A lone tryptophan, on a strand next to two glutamates, marked the binding site on the target, a bacterial protein containing the allosteric (dimerisation) domain of 2-isopropylmalate synthase LeuA. The starting design was a three-helix minibinder of 63 residues.

Target sequence: MPERPVIVHVQESLEGGDVRVTVTLSWEDEEFSGQAVGGTGDSTLPRLVGEATLHAIEKVAHDAITLDLSAVATQELGDVRIALAQVDITNLSERFVGSAVIRDDDPSLATVRAVLDALNRRISLLDS

Starting binder sequence: DDFLENFESYDEYLDAALMLAIYAGRLKSGSEERKEKAREKVREFYEKYGAEAMEEILKAFGF

Co-folded model of the target and the binder:
């Protein structure tokens, strides 16, 4: 089976006037968490989810890889809603795009999957 | 630039670069079990692609 990060937990908590998003990934039987904090508006949540995901991925690499979420979106395509993410790998000046279908009215989980999809298309480690 | 000849494509270079960076980062602060696996993987990359290519990639990531 390929060694791929597995989504363990996506947690959103309200802390005063802010939302804290924590994404926990598992890779090779070790857990890695990333966090992002921001305002409570619905339009900010996908960005916080994507940023938290990238922070978790940076922990997988012990901060050797610097990632930036250059864009995040939710789109309708016919009967389906999709999450989209653009991810920059600043160390290499490269940009990748990923997507995932939104299922069970859970756009946060789909956003995590879109971020991972952006990196899975380019990294054979995630397929090995 | 000449080290790019060691890769069959730019995509292969990108894949190798990211994988090498992940394992090099784990050498710094992983458990001993994870460090041992990381050493094995880094050695495999050096054998496959050559030291010059790997050292240029590591430089790009600040190693």
């Amino acid at each position: 089976m390929p060694e791929r990060p597995v989504i363990v937990h996506v947690q959103e908590s309200l802390e005063g006037g802010d939302v804290r998003v924590t994404v926990t990934l598992s890779w090779e039987d070790e857990e890695f968490s990333g966090q992002a904090v921001g305002g409570t508006g619905d339009s900010t949540l996908p960005r916080l989810v994507g940023e938290a995901t990238l922070h978790a991925i940076e922990k997988v690499a012990h901060d050797a890889i610097t990632l930036d979420l250059s864009a995040v979106a939710t789109q309708e395509l016919g009967d389906v809603r999709i999450a989209l993410a653009q991810v920059d790998i600043t160390n290499l000046s490269e940009r990748f795009v990923g997507s995932a279908v939104i299922r069970d009215d859970d756009p946060s989980l789909a956003t995590v999957r879109a971020v991972l999809d952006a990196l899975n298309r380019r990294i054979s480690l995630l397929d090995s | 630039d000449d080290f790019l000849e060691n890769f069959e494509s730019y995509d292969e270079y990108l894949d190798a670069a990211l994988m090498l960076a992940i394992y090099a980062g784990r050498l710094k602060s992983g458990s001993e079990e994870r460090k041992e696996k990381a050493r094995e993987k880094v050695r495999e990359f050096y054998e496959k692609y050559g030291a010059e290519a790997m050292e240029e990639i590591l430089k790009a990531f600040g190693f």

All structures and effects on binding were computed, not measured. Each candidate carried replacements in the incumbent, the best binder so far, and these were kept only if it outperformed that design.

The first candidate, D15M+L18A, altered helix 1, where D15 had grazed target R122 and L18 had rested on target I89. For binding, the pair was predicted to be detrimental. M15 lay against target R122 and L125, but A18 lost I89 and only brushed target I65. The loss of hydrophobic bulk at position 18 may have outweighed the methionine's contacts.

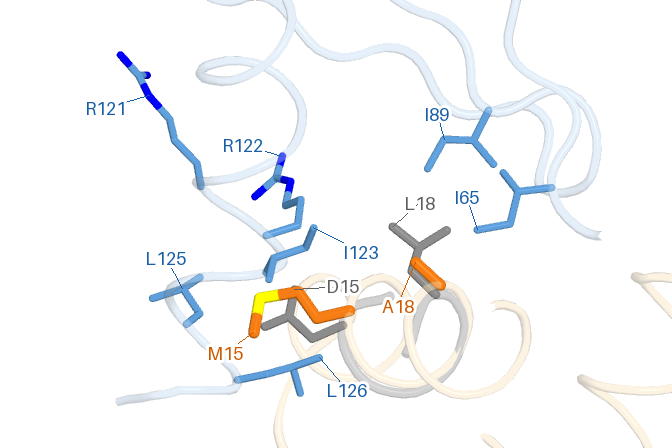
D15M+L18A near target I65, I89, R122 and L125, with old side chains gray, new ones orange and target residues blue. The close-ups each come from a single predicted structure, whose polar contacts are dashed; the text follows the consensus of the predictions, so the two can differ.

D15N+M19Q replaced the same aspartate and a methionine that had contacted target L125. With both in place, modelled binding was about the same as for the incumbent. N15 hydrogen-bonded to the target backbone at R122 and I123, and Q19 at I123. These bonds may only have repaid the cost of removing water from the amides.

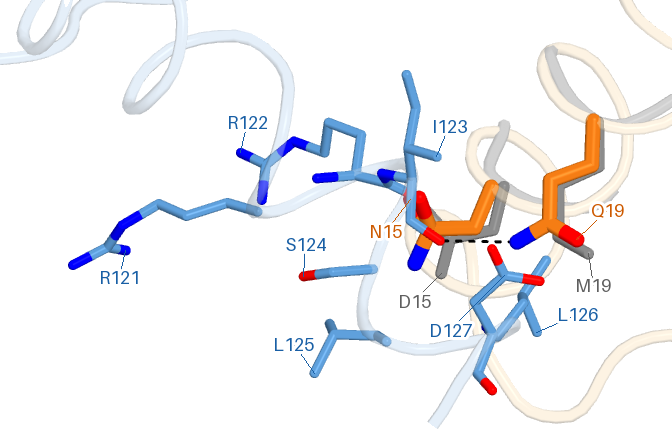
D15N+M19Q beside target R122, I123, L125 and L126.

I22Y+F61Y changed I22, which had lain against target W27 and A61, and F61 of helix 3, which had sat among target I65, N91 and L92. Taken together, the tyrosines appeared to disfavor predicted binding. The binder could not be placed reliably, so no contacts explained the result.

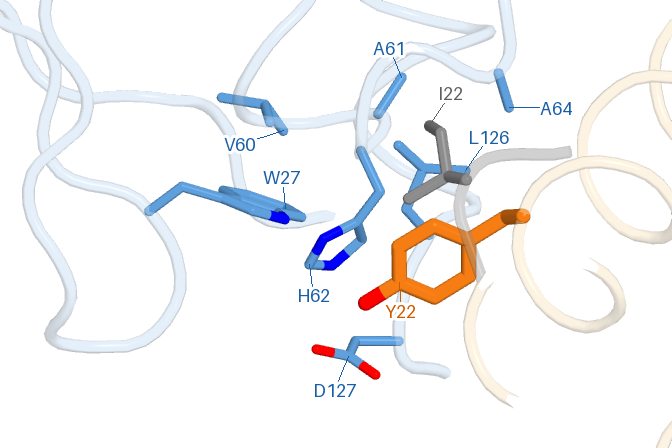
I22Y near target W27, V60 and A61.

D11E+F61T lengthened the aspartate that had formed a salt bridge with target R122 and removed the ring from target I65, N91 and L92. The computed effect on binding was strongly detrimental. No dependable pose emerged, although threonine would plausibly have left much of the ring's space empty.

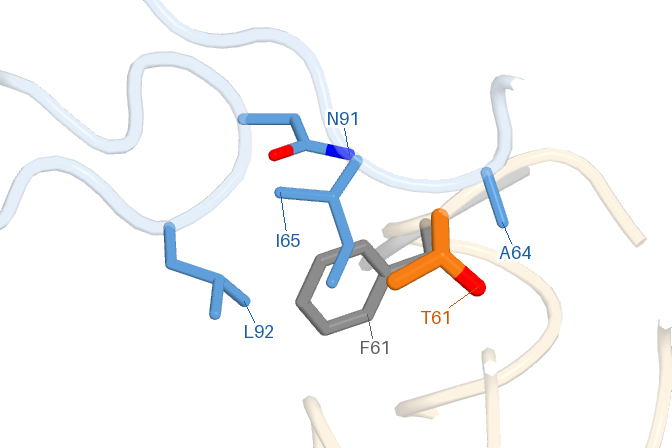
F61T beside target A64, I65, N91 and L92.

In L14H+G25L, the original leucine had contacted target E94 and F96, and the glycine had skimmed target A61, H62 and A64. With this pair, predicted binding was far weaker than for the incumbent. The pose was uncertain, and either added polarity at position 14 or crowding at position 25 could have been responsible.

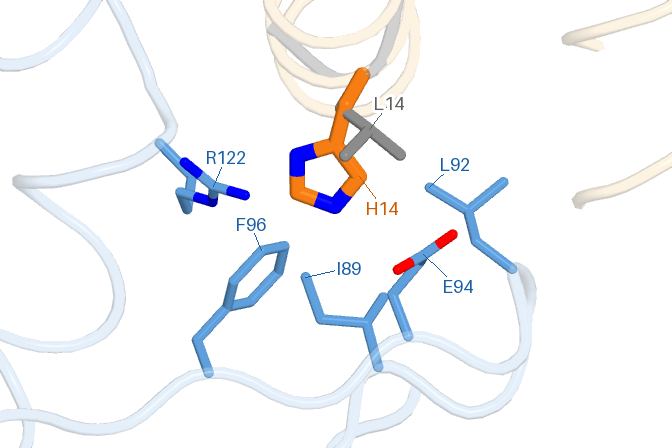
L14H, overlaid on the earlier pose, near target I89, E94 and F96.

D15G+L18I returned to the aspartate bordering target R122 and the leucine on target I89. Jointly, the replacements appeared to favor modelled binding, and the candidate became the incumbent. I18 kept I89 and added target I123, while binder M19, F45 and F61 gained target I123, L126 and I89, respectively. A branched side chain with a minimal neighbor may have let the helix seat more closely, though neither replacement was tested alone.

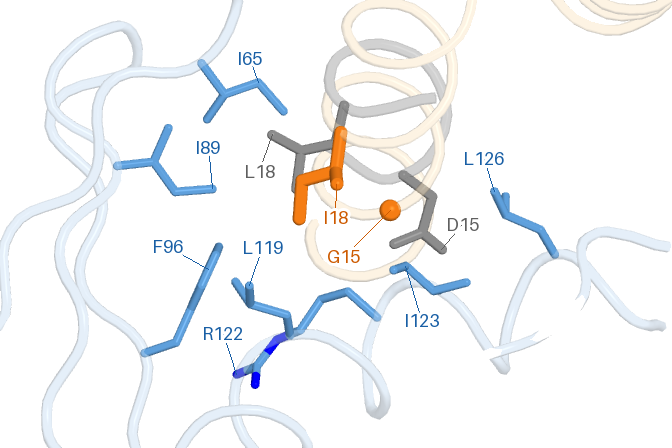
D15G+L18I among target I89, R122, I123 and L126.

G15A added a methyl group where glycine had lightly touched target R122 and L126. For binding, it was predicted to be neutral, and glycine stayed. A15 met both residues more fully, suggesting room for a methyl group but little reward.

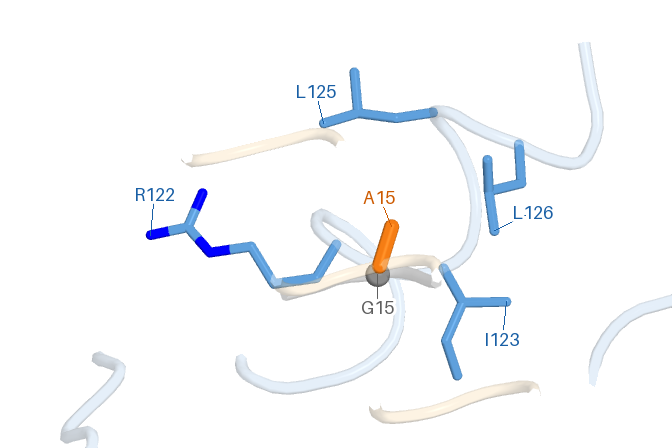
G15A beside target R122 and L126.

F61Y alone added a hydroxyl to the ring lodged among target I65, I89, N91 and L92. With tyrosine there, computed binding was far weaker than for the incumbent. No reliable pose resulted. This largely nonpolar patch probably lacked the space or the hydrogen-bond partner that a hydroxyl needs.

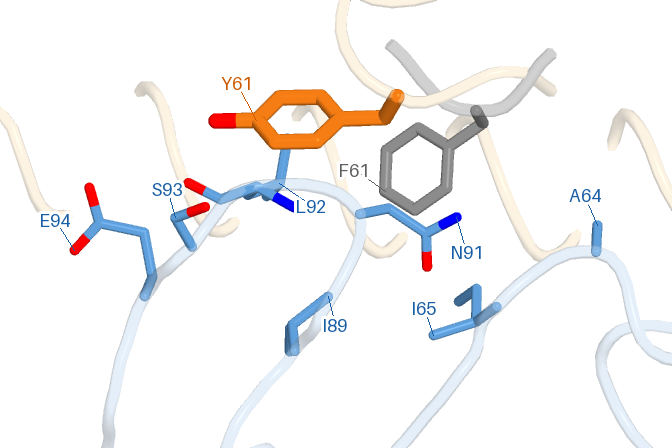
F61Y, overlaid on the earlier pose, among target I65, I89, N91 and L92.

D11R+K37R involved two salt bridges: D11 had paired with target R122 while touching L125, and K37 of helix 2 had paired with target E28. Together, the replacements appeared to disfavor predicted binding. R37 kept its bridge, whereas R11 hydrogen-bonded to the backbone of target R121 but brought positive charge close to R122. Repulsion there was the likelier cause.

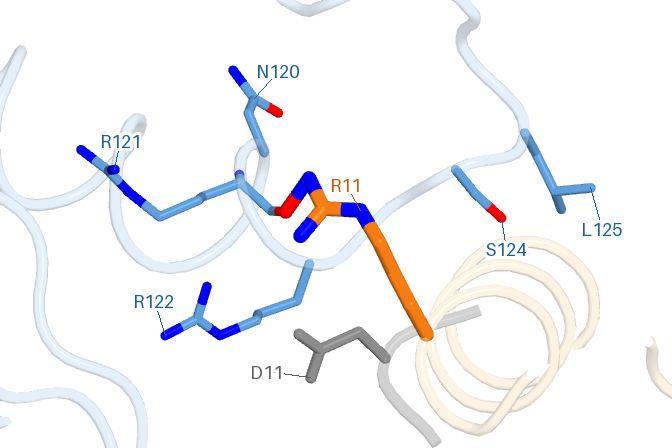
D11R near target R121, R122 and L125.

A16V+I22V replaced an alanine resting on target L126 and an isoleucine contacting target W27, A61 and I65. The expected effect on binding was neutral. V16 only grazed L126, V22 retained W27 and A61, and binder Y23 and R26 lost polar bonds to target E28 and E30, respectively. Valine apparently preserved enough of the nonpolar contact at position 22.

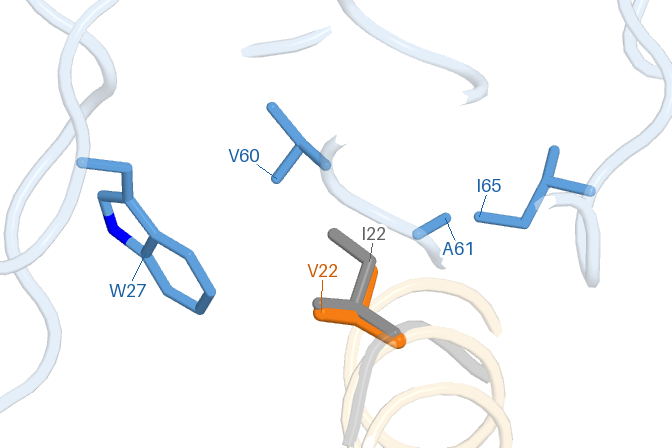
I22V beside target W27, A61 and I65.

S31K+K37R changed a loop serine without steady target contact and the lysine paired with target E28. With both present, predicted binding was stronger, and this candidate became the incumbent. K31 formed a salt bridge with target E30 and R37 maintained the one with E28, while binder R26 left target W27 and E30. The new positive charge probably suited this acidic edge, although its contribution was not isolated.

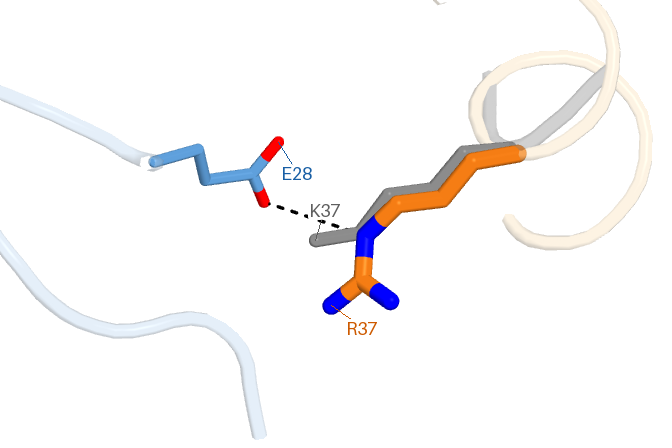
K37R beside target E28.

R26S shortened a helix 1 arginine that by then formed a salt bridge with target E28. Taken on its own, it appeared to favor computed binding and was carried forward. S26 merely brushed target H62, but binder I18 gained target F96 and L119. With R37 already serving E28, the bulky R26 may have been dispensable, its removal letting the helix settle against the hydrophobic surface.

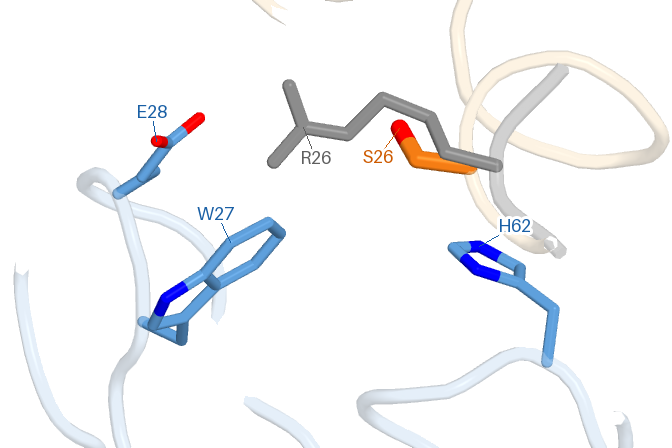
R26S near target W27, E28 and H62.

A60L enlarged a helix 3 alanine that had scarcely reached target N91 and L92. For binding, it was modelled as detrimental. L60 made no firmer contact, and although binder A17 gained target L92, I18 lost target L119 and F61 lost target I89. The leucine may have nudged the binder out of its close fit.

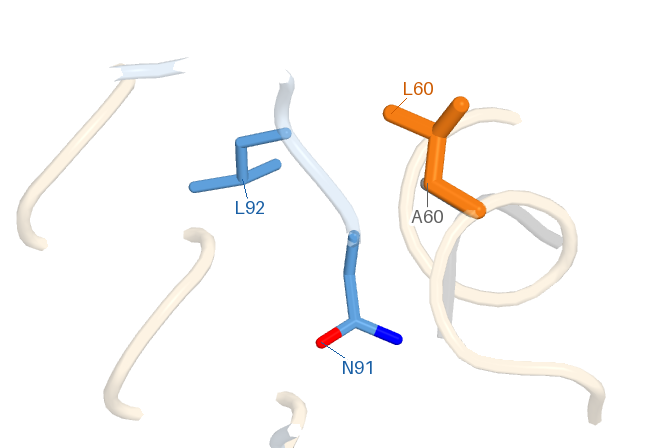
A60L beside target N91 and L92.

F61Q put an amide in place of the ring contacting target I65, I89, N91 and L92. With glutamine there, predicted binding was far weaker than for the incumbent. Q61 only skimmed target A64, N91 and L92, consistent with this patch needing a large nonpolar group.

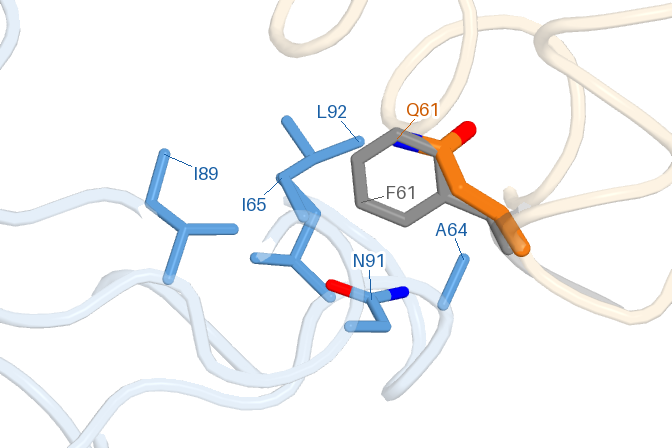
F61Q among target A64, I65, I89, N91 and L92.

E56R+A60L changed a helix 3 glutamate with no steady target contact, along with the alanine bordering target N91 and L92. As a pair, they appeared to disfavor modelled binding. R56 stayed unengaged and the L60 backbone hydrogen-bonded to N91, but I18 and F61 again lost target L119 and I89, which probably mattered more.

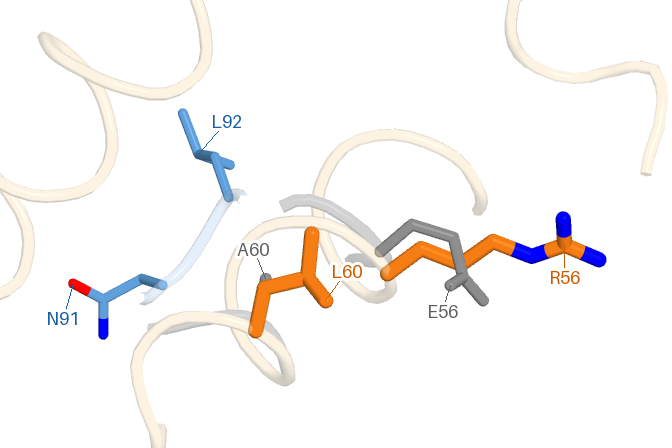
E56R+A60L, shown with target N91 and L92.

Y46R+A60L combined the same alanine replacement with that of a helix 2 tyrosine lacking lasting target contact. The predicted effect on binding was detrimental. R46 found no target partner and the L60 backbone bond to target N91 recurred, but I18 lost target F96 and L119, again suggesting looser seating.

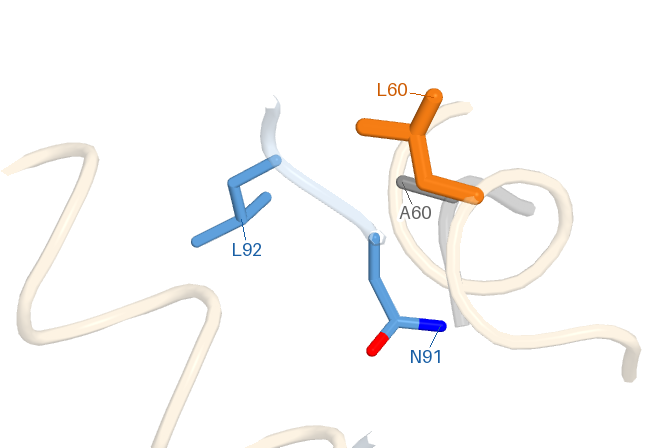
A60L near target N91 and L92.

D1P+A60L altered the binder's first residue, which had no steady hold on the target, and the alanine beside target N91 and L92. With both in place, computed binding was weaker than for the incumbent. P1 remained unengaged, and despite the backbone bond from L60 to N91, I18 lost target L119 and I22 lost target V60. The shared leucine was the probable liability in every A60L candidate.

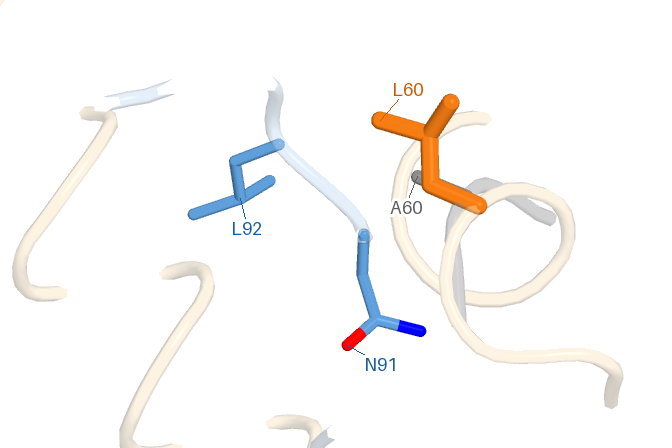
A60L with target N91 and L92.

The best design overall carried D15G+L18I+R26S+S31K+K37R. It had a confidently modelled interface and was predicted to bind far better than the starting design.

Final binder sequence: DDFLENFESYDEYLGAAIMLAIYAGSLKSGKEERKERAREKVREFYEKYGAEAMEEILKAFGF

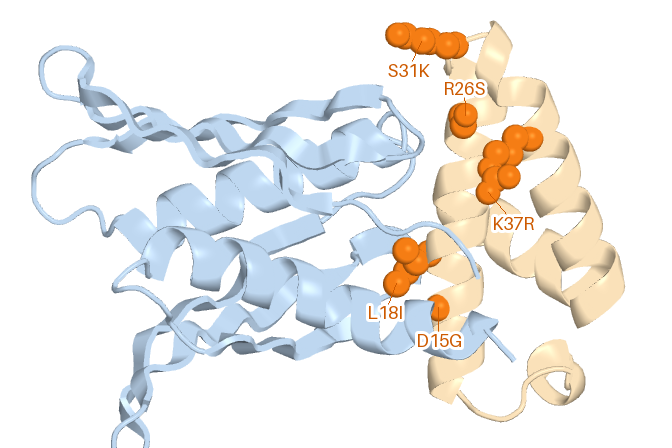
The final complex, with the target pale blue, the binder pale orange and side chains that differ from the start as orange spheres.

The predictions favored a binder with a hydrophobic center: phenylalanine at position 61 against target I65, I89 and L92, isoleucine at 18 against target I89, F96, L119 and I123, and isoleucine or valine at 22 against target W27. Binder L14 extended this surface toward target F96. At the rim they favored complementary charges, with aspartate at 11 facing target R122 and basic side chains at 31 and 37 facing target E30 and E28. Small residues suited binder positions 15, 26 and 60. The clearest things to avoid were polar groups at 61, even a single added hydroxyl, and leucine at 60. Less certainly, because they were tested only in pairs, the predictions also argued against arginine at 11, histidine at 14, alanine at 18 and leucine at 25.